# Tuning an Antibody Against a Cystatin Domain

The target, a cystatin domain-containing protein: MAGGWNLKEISSKLPEDVEKGFKEVTQHLVGASYEPVLYAGSQVVAGFNYMIICKQILSDKDATEHLVKLVINVFNEKWSIVDIDEIV

The starting antibody Fv: VH: EVQLVESGGGLVKPGGSLRLSCAASGFTFFFYIMHWVRQAPGKGLEWVSSINGLYGKIYYADSVKGRFTISRDNSGNSLFLQMNSLRVEDTAVYYCARSRIFDTEYSLSRNSFNWGQGTLVTVSS VL: QSVLTQTPSASGTPGQRVTISCSGSRSNIGAGFVYWFQQFPGAAPQLLIYRNNERASGVPARFSGSKSDTSASLAISGLRSEDEAHYYCAAQDDSSNSLVFGGGTKVTVL

Predicted structure:
């Protein structure tokens, strides 16, 4: 059963294990690059979810930028993307 | 308002080719899976192809694999379907559709799936 | 042949409840979310229900969706003449990486 979000460790820097997971799930994405801006928190699920606010830079000729909400999960040492949403 | 507008349908002989286009507006095109879905006259909906821009994944129905090519131009907000070696059974209205890549409780939007108006492709001698 | 199985027709009188079933498998309905679409004659399909039971914007509360195991259901309570249309279920199929549709159900208002 999913717990509430733990927001007590909000930071401009990702925790070390979250940073490794972020790089793992984003390195295979195409058409854009992602730069973490804010670590927003964690949630207990079957493993852990982490919420990260990112700057997204598209690989188009204008280098279009968006601010996105990224939720990633770790379960049994495997990282995956749960959600990505455009903020702006 | 989300809008998807298909074009490029028409009459073509078996063995011929057509290129369908779908112009998208009212949303950030990059964040969605784009689909082609067709409906033969008097029949139900049949999925044709999908393209996931986030992961670069492309999938085709077995009935069109090797003959149809889906592509997208994110900077131009456009989806395409190149149809080659057309057959009479490809006759249908072709719809452009979008769906969310992730449609979960974490999603900020309530509109998860939208259709265009369709474009008619007739394959006939 | 549709991947998801729907009965081809359903009917009711105005004010009655009509239920449409959609049967799938563990790789589609059992693994993910169900969509329902409404299609009037000569028009494109429109989203009615997403995520099994969430109504799309502007959809009246008399439409409700549910899912159990590998089957899904759409209910129309308080049937109205304007509800006469074809209804399609759909789901992502994880085994074929495809979007799969039911064959459609024609709802007739008597």
């Amino acid at each position: 059963m999913a717990g509430g979000w733990n927001l007590k460790e909000i930071s401009s820097k990702l925790p070390e294990d979250v940073e490794k997971g972020f790089k793992e799930v984003t390195q295979h994405l195409v058409g854009a690059s992602y730069e973490p801006v804010l670590y927003a928190g964690s949630q207990v699920v079957a493993g852990f979810n982490y919420m990260i606010i990112c700057k997204q830079i598209l690989s188009d000729k204008d280098a279009t930028e968006h601010l996105v909400k990224l939720v990633i999960n770790v379960f049994n040492e495997k990282w995956s993307i749960v959600d990505i949403d455009e903020i702006v | 308002e989300v809008q998807l507008v298909e074009s490029g349908g028409g009459l073509v002989k078996p063995g011929g080719s057509l290129r369908l286009s779908c112009a998208a507006s009212g949303f950030t095109f990059f964040f969605y899976i784009m689909h082609w879905v067709r409906q033969a006259p008097g029949k139900g909906l049949e999925w044709v192809s999908s393209i996931n821009g986030l992961y670069g994944k492309i999938y085709y129905a077995d009935s069109v694999k090797g003959r149809f090519t889906i592509s997208r131009d994110n900077s131009g907000n456009s989806l395409f379907l190149q149809m080659n070696s057309l057959r009479v059974e490809d006759t249908a209205v072709y719809y452009c559709a979008r769906s969310r890549i992730f449609d979960t409780e974490y999603s900020l939007s309530r509109n998860s799936f939208n259709w265009g108006q369709g474009t008619l492709v007739t394959v006939s001698s | 042949q549709s991947v998801l199985t729907q009965t081809p027709s359903a009917s009711g009188t105005p004010g009655q409840r009509v239920t449409i079933s959609c049967s799938g498998s563990r790789s589609n309905i059992g693994a993910g979310f169900v969509y329902w679409f409404q299609q009037f004659p000569g028009a494109a399909p429109q989203l009615l229900i997403y995520r099994n039971n969430e109504r799309a914007s502007g959809v009246p509360a008399r439409f409700s969706g549910s899912k159990s195991d590998t089957s899904a259901s759409l209910a129309i309570s308080g049937l109205r003449s304007e509800d006469e249309a074809h209804y399609y279920c759909a789901a992502q199929d994880d085994s074929s990486n495809s979007l799969v549709f039911g064959g459609g159900t024609k709802v007739t208002v008597l």

The site centers on a target strand running from Ile81 to Glu86, which mixes hydrophobic and acidic side chains. Neighboring strands and a loop from His28 to Gly31 complete it.

Antibody residues are marked heavy or light, and all others belong to the target. Numbering is sequential along each chain and follows no antibody scheme. Every structure and binding effect here is computed, not measured. Each step is compared with the baseline, the best design so far.

## Step 1

What happens with leucine in place of heavy Gly53, which only grazes Val30?

Result: Predicted affinity rises, and the swap joins the baseline. Leucine also just grazes Val30. Heavy Phe31 gains Asp85 and loses Gln56 and His66, while heavy Phe30 loses Gln56. These changes do not clearly explain the benefit.

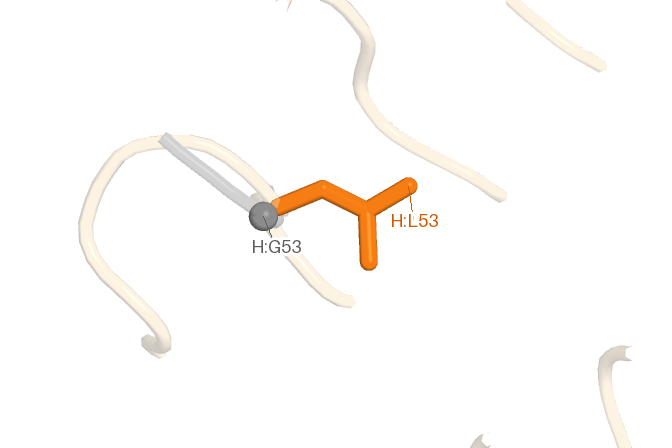
Leucine (orange) in place of heavy Gly53 (gray), with no target residue (blue in close-ups) near enough to draw. Each close-up shows one of several predicted models, with close polar atoms joined by dashes; the discussion ignores those that don't recur across predictions.

## Step 2

Heavy Tyr32 makes no lasting target contact. Does histidine in its place matter?

Result: Computed binding is about the same, so the baseline stands. Histidine does not engage the target either, which probably explains the tolerance.

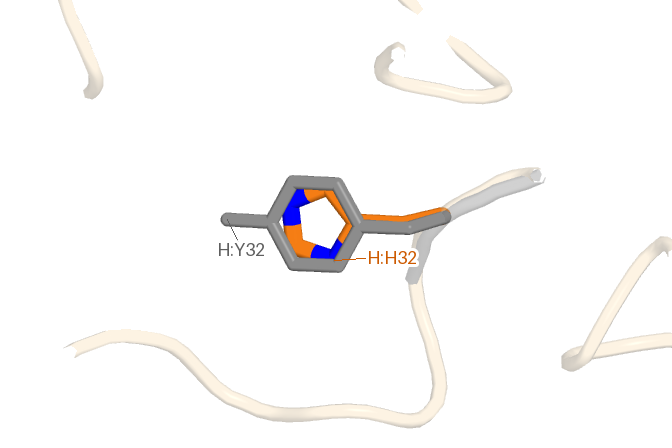
Histidine in place of heavy Tyr32, with no target residue near enough to draw.

## Step 3

Heavy Phe102 lies against Ile81, Val82, Asp83 and Ile84. How does isoleucine fare in its place?

Result: Predicted affinity falls. Isoleucine misses Ile84, and heavy Tyr106 loses Trp5, Gln43 and Asn49. A broad ring may cover this strand better than a branched chain.

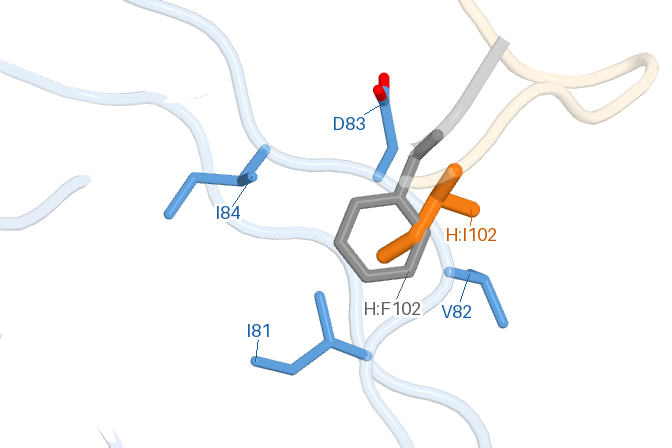
Isoleucine in place of heavy Phe102, beside Ile81 through Ile84.

## Step 4

Heavy Tyr55 rests on Leu29. Heavy Tyr106 touches Trp5, Val82 and Asp83, hydrogen-bonds to Gln43 and Asn49, and bonds to Lys69 through its backbone. What about isoleucine in place of heavy Tyr55 and arginine in place of heavy Tyr106?

Result: Computed binding goes down sharply, and no reliable pose emerges. Either lost ring could be responsible.

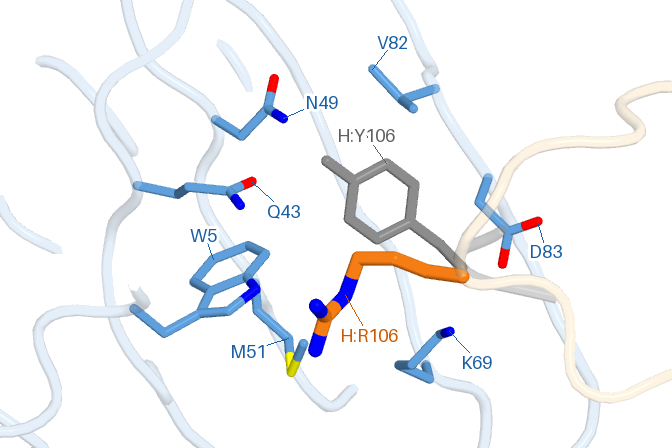
Arginine in place of heavy Tyr106, laid onto the earlier pose near Trp5, Gln43, Asn49 and Val82.

## Step 5

Heavy Phe102 covers Ile81 through Ile84, heavy Ser107 hydrogen-bonds to Asp83, and heavy Leu108 holds Asp85 by packing and a backbone hydrogen bond. What if alanine, glycine and methionine, respectively, take their places?

Result: The combination is predicted to destabilize the complex greatly. None of the new residues keeps a steady contact, the antibody shifts, and heavy Phe31 loses Val68 and Glu86. Together, the old residues probably anchor their loop to the strand.

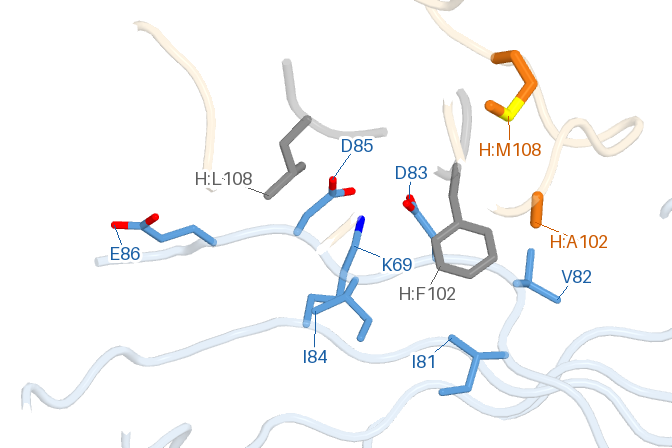
Alanine in place of heavy Phe102 and methionine in place of heavy Leu108, beside Ile81 through Glu86.

## Step 6

Heavy Tyr106 reaches Trp5, Gln43, Asn49, Lys69, Val82 and Asp83. What does glycine in its place do?

Result: Predicted affinity is lower. Glycine keeps none of those contacts, and heavy Ser107 loses its bond to Asp83. Heavy Arg100 gains a salt bridge to Asp83 and heavy Phe31 reaches Gln56, apparently too little to offset the missing ring.

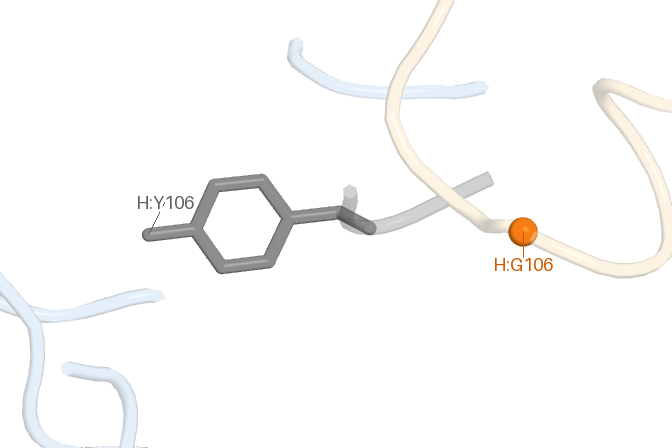
Glycine in place of heavy Tyr106, with the old binder laid onto the new pose and no target residue drawn.

## Step 7

Heavy Phe31 touches Val68 and Ile84 through Glu86, heavy Tyr55 touches Leu29, and heavy Leu108 holds Asp85. How do leucine, arginine and isoleucine, respectively, fare in their places?

Result: The variant is predicted to bind far more weakly, with no dependable placement. Losing two rings from hydrophobic patches is a plausible cause, though no swap is isolated.

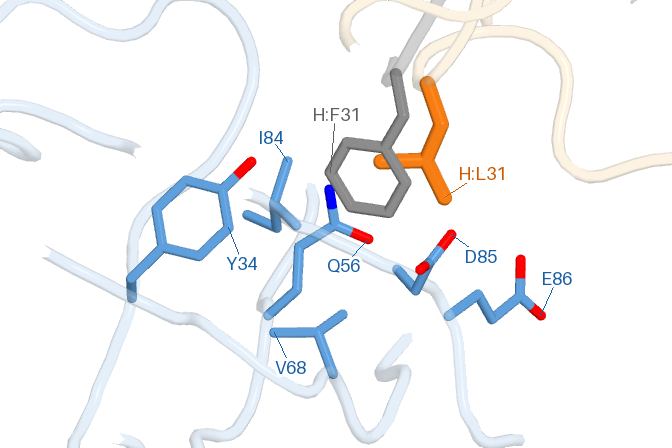
Leucine in place of heavy Phe31, laid onto the earlier pose near Val68, Ile84 and Glu86.

## Step 8

Heavy Tyr55 contacts Leu29, heavy Gly56 brushes Val30, and heavy Arg100 forms a salt bridge with Asp85. What follows from asparagine, serine and lysine in their respective places?

Result: Predicted affinity falls steeply, and the pose is uncertain. Lysine preserves the positive charge, but that evidently cannot sustain this combination.

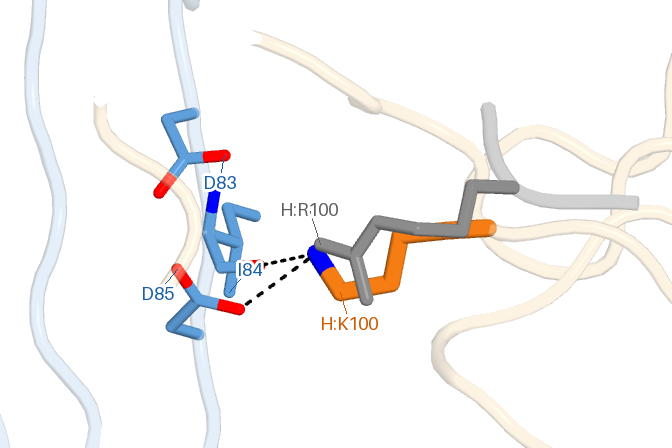
Lysine in place of heavy Arg100, near Asp83, Ile84 and Asp85.

## Step 9

Heavy Tyr55 meets Leu29, heavy Arg100 pairs with Asp85, and heavy Tyr106 lies against Trp5, Val82 and Asp83. What if asparagine, glutamine and lysine, respectively, stand in their places?

Result: Computed binding goes far down, leaving no trustworthy pose. Two rings and a salt-bridging group go at once, so the cost cannot be apportioned.

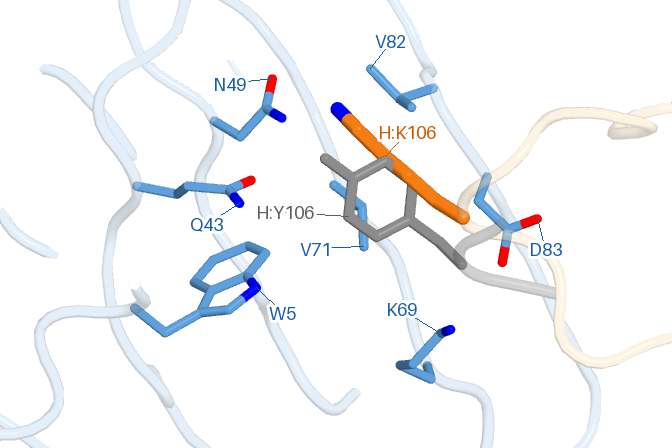
Lysine in place of heavy Tyr106, laid onto the earlier pose near Trp5, Val71, Val82 and Asp83.

## Step 10

What about tryptophan in place of heavy Tyr55, which touches Leu29, and tyrosine in place of heavy Ser109, which has no steady partner?

Result: Predicted affinity is lower. Tryptophan keeps Leu29, while the new tyrosine touches Asp85 and hydrogen-bonds to the Glu86 backbone. The contacts do not explain the decline.

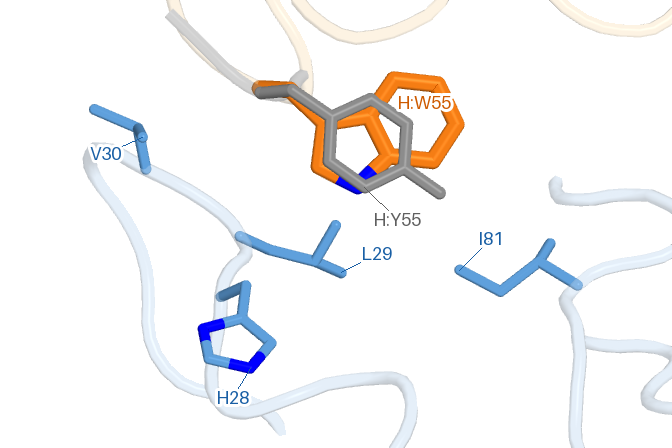
Tryptophan in place of heavy Tyr55, near His28, Leu29, Val30 and Ile81.

## Step 11

Heavy Leu54 touches Leu29 and bonds backbone to backbone with Val30, while heavy Leu108 holds Asp85. What do methionine in place of heavy Leu54 and glycine in place of heavy Leu108 do?

Result: The pair is predicted to stabilize the complex, and both enter the baseline. Methionine rests on Ile84 and makes backbone hydrogen bonds with Val30 and Gly31, while glycine releases Asp85. Heavy Arg100 now pairs with Asp83, heavy Phe30 regains Gln56, heavy Phe31 trades Asp85 for His66, and heavy Tyr106 loses Trp5 and Gln43. The more flexible residues may let the loops settle better, though neither can take sole credit.

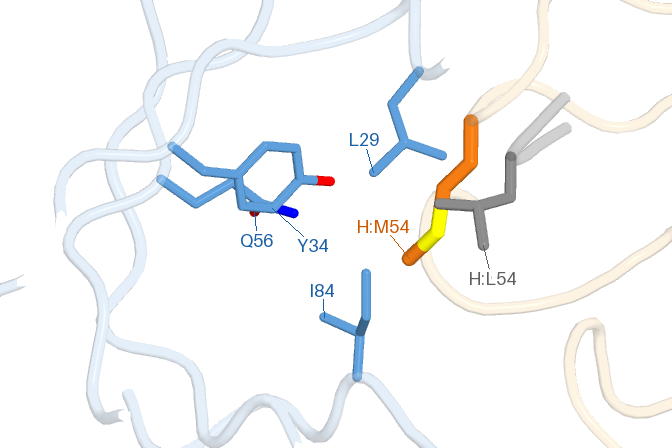
Methionine in place of heavy Leu54, near Leu29, Tyr34, Gln56 and Ile84.

## Step 12

Heavy Phe31 now sits among Gln56, His66, Val68, Ile84 and Glu86, and heavy Tyr55 touches His28 and Leu29. How do tryptophan and leucine fare in their respective places?

Result: Predicted affinity is much lower, and the antibody cannot be placed reliably. Tryptophan may crowd its neighbors, leucine may cover the target loop poorly, or both.

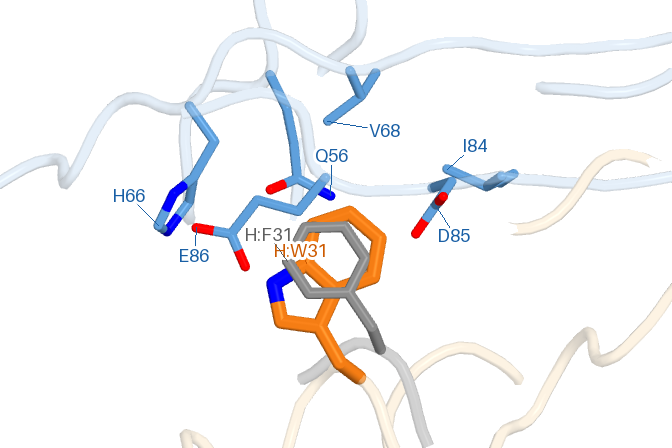
Tryptophan in place of heavy Phe31, near Gln56, His66, Val68 and Ile84.

## Step 13

What does tryptophan alone do in place of heavy Tyr55, which lies against His28 and Leu29?

Result: Computed binding goes down sharply. Tryptophan keeps Leu29 but loses His28, and heavy Arg100 loses its salt bridge. Heavy Met54 gains Leu29 and heavy Tyr106 recovers Trp5 and Gln43. The larger ring probably disturbs the overall fit.

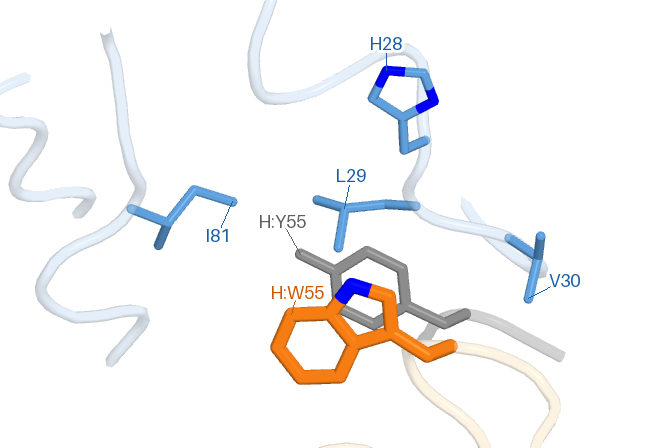
Tryptophan in place of heavy Tyr55, beside His28, Leu29, Val30 and Ile81.

## Step 14

And what of histidine, a smaller ring, in place of heavy Tyr55 against His28 and Leu29?

Result: The variant is predicted to bind much more weakly and has no convincing pose. Histidine may be too small or polar for this patch. Taken with tryptophan, this suggests that being aromatic is not enough.

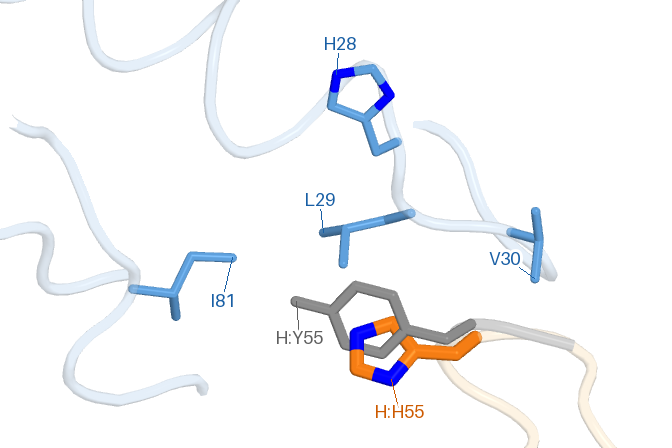
Histidine in place of heavy Tyr55, beside His28, Leu29, Val30 and Ile81.

## Step 15

Heavy Phe30 touches Gly31, Ala32, Gln56 and Leu58, and heavy Phe102 covers Ile81 through Ile84. What if methionine and isoleucine take their respective places?

Result: Predicted affinity falls. Methionine retains only Gly31, whereas isoleucine keeps its predecessor's partners this time. The reduced packing may contribute, but isoleucine is also unfavorable alone in step 3.

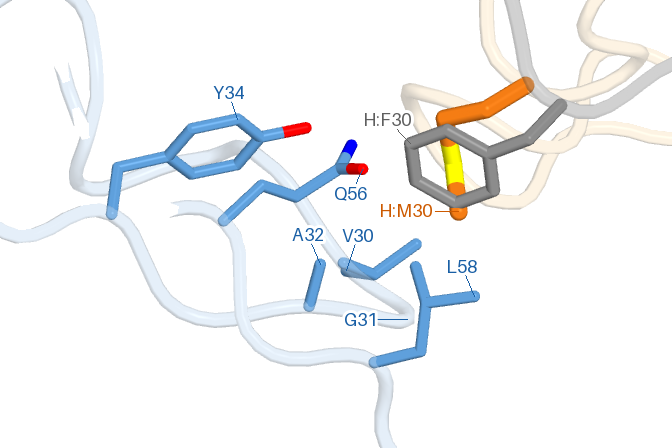
Methionine in place of heavy Phe30, near Gly31, Ala32, Gln56 and Leu58.

## Step 16

Heavy Arg100 forms a salt bridge with Asp83. What happens with lysine in its place?

Result: Computed binding goes down. Lysine finds no steady partner despite its charge. Arginine's longer reach and forked tip probably suit this carboxylate better.

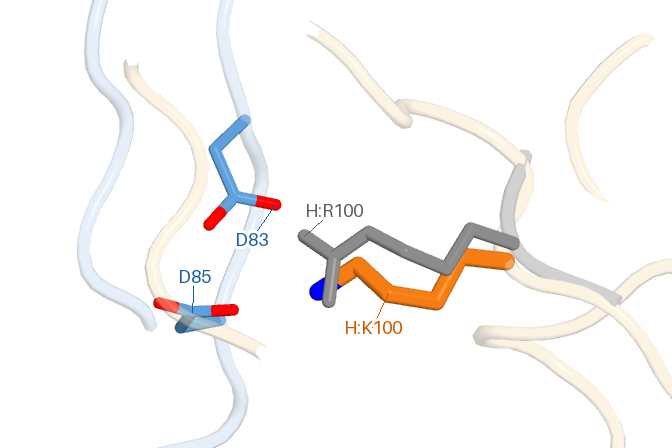
Lysine in place of heavy Arg100, near Asp83 and Asp85.

## Step 17

Heavy Thr28 hydrogen-bonds to Glu86, heavy Phe102 covers Ile81 through Ile84, and heavy Thr104 skims Val82. How do tyrosine, methionine and leucine fare in their respective places?

Result: The swaps are predicted to destabilize the complex severely. Tyrosine bonds to Gln56 and His66 and touches Glu86 without the old hydrogen bond. Methionine misses Asp83, and leucine meets Val82 and Asp83. The added contacts seem not to replace what is lost, but no single cause stands out.

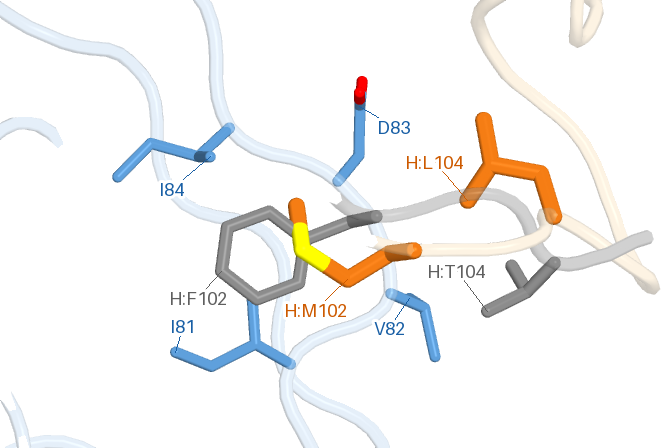
Methionine in place of heavy Phe102 and leucine in place of heavy Thr104, beside Ile81 through Ile84.

## Step 18

Heavy Phe29 and light Gln92 lack steady target contacts, and heavy Ser107 now only brushes Val82 and Asp83. What about methionine in place of heavy Phe29, glutamate in place of heavy Ser107 and tyrosine in place of light Gln92?

Result: Predicted affinity is higher, and all three swaps are kept. None makes a lasting target contact, but heavy Thr104 gains a hydrogen bond to the Val82 backbone, and heavy Tyr106 gains Val71 and Asp83. The benefit is probably indirect, perhaps through loop shape, and cannot be assigned to one swap.

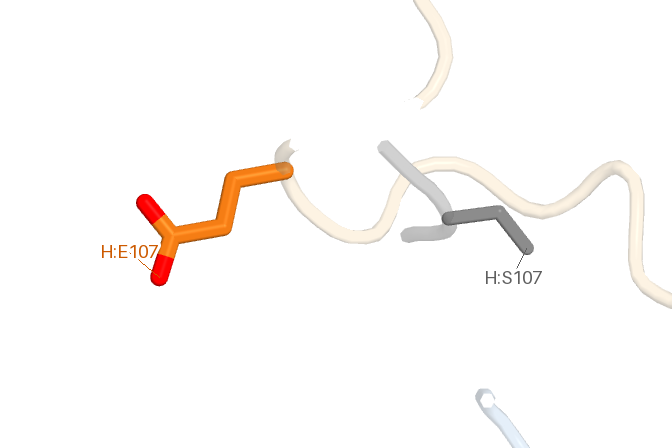
Glutamate in place of heavy Ser107, with the old binder laid onto the new pose and no target residue drawn.

## What the target wants

The best design overall combines steps 1, 11 and 18: VH: EVQLVESGGGLVKPGGSLRLSCAASGFTMFFYIMHWVRQAPGKGLEWVSSINLMYGKIYYADSVKGRFTISRDNSGNSLFLQMNSLRVEDTAVYYCARSRIFDTEYEGSRNSFNWGQGTLVTVSS VL: QSVLTQTPSASGTPGQRVTISCSGSRSNIGAGFVYWFQQFPGAAPQLLIYRNNERASGVPARFSGSKSDTSASLAISGLRSEDEAHYYCAAYDDSSNSLVFGGGTKVTVL

It carries heavy Met29, Leu53, Met54, Glu107 and Gly108, plus light Tyr92. It is predicted to bind far more tightly than the start, with a confidently modelled interface.

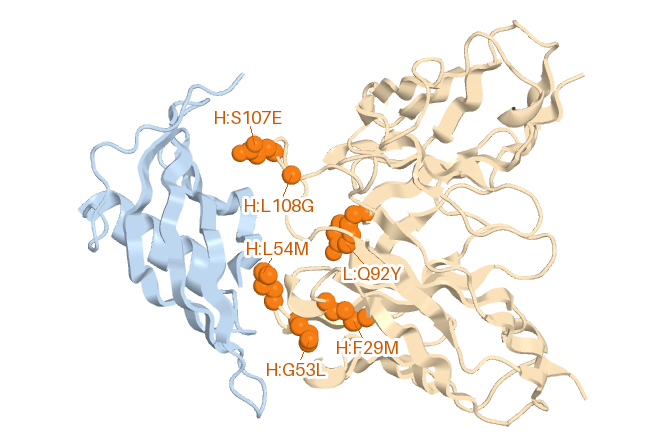
The final complex, with the target pale blue, the binder pale orange and side chains that differ from the start as orange spheres.

The predictions favor aromatic rings over the site's hydrophobic patches: heavy Tyr55 on His28 and Leu29, heavy Phe102 along Ile81 through Ile84, and heavy Tyr106 against Val71, Val82 and Asp83. Single swaps support each. Heavy Phe30 near Leu58 and heavy Phe31 near Val68 also seem worth keeping, though they change only in combinations.

Among polar contacts, the predictions favor arginine over lysine at heavy position 100, facing Asp83. The best model also has hydrogen bonds from heavy Thr28 to Glu86 and from heavy Thr104 to the Val82 backbone. Heavy Met54 pairs its backbone with Val30 and Gly31 and lays a flexible hydrophobic side chain on Ile84.

The predictions argue against resizing the ring at heavy position 55, replacing the contacting rings with small, aliphatic or charged residues, and treating extra contacts as progress in themselves. They favor keeping the aromatic anchors and the salt bridge while varying the residues around them.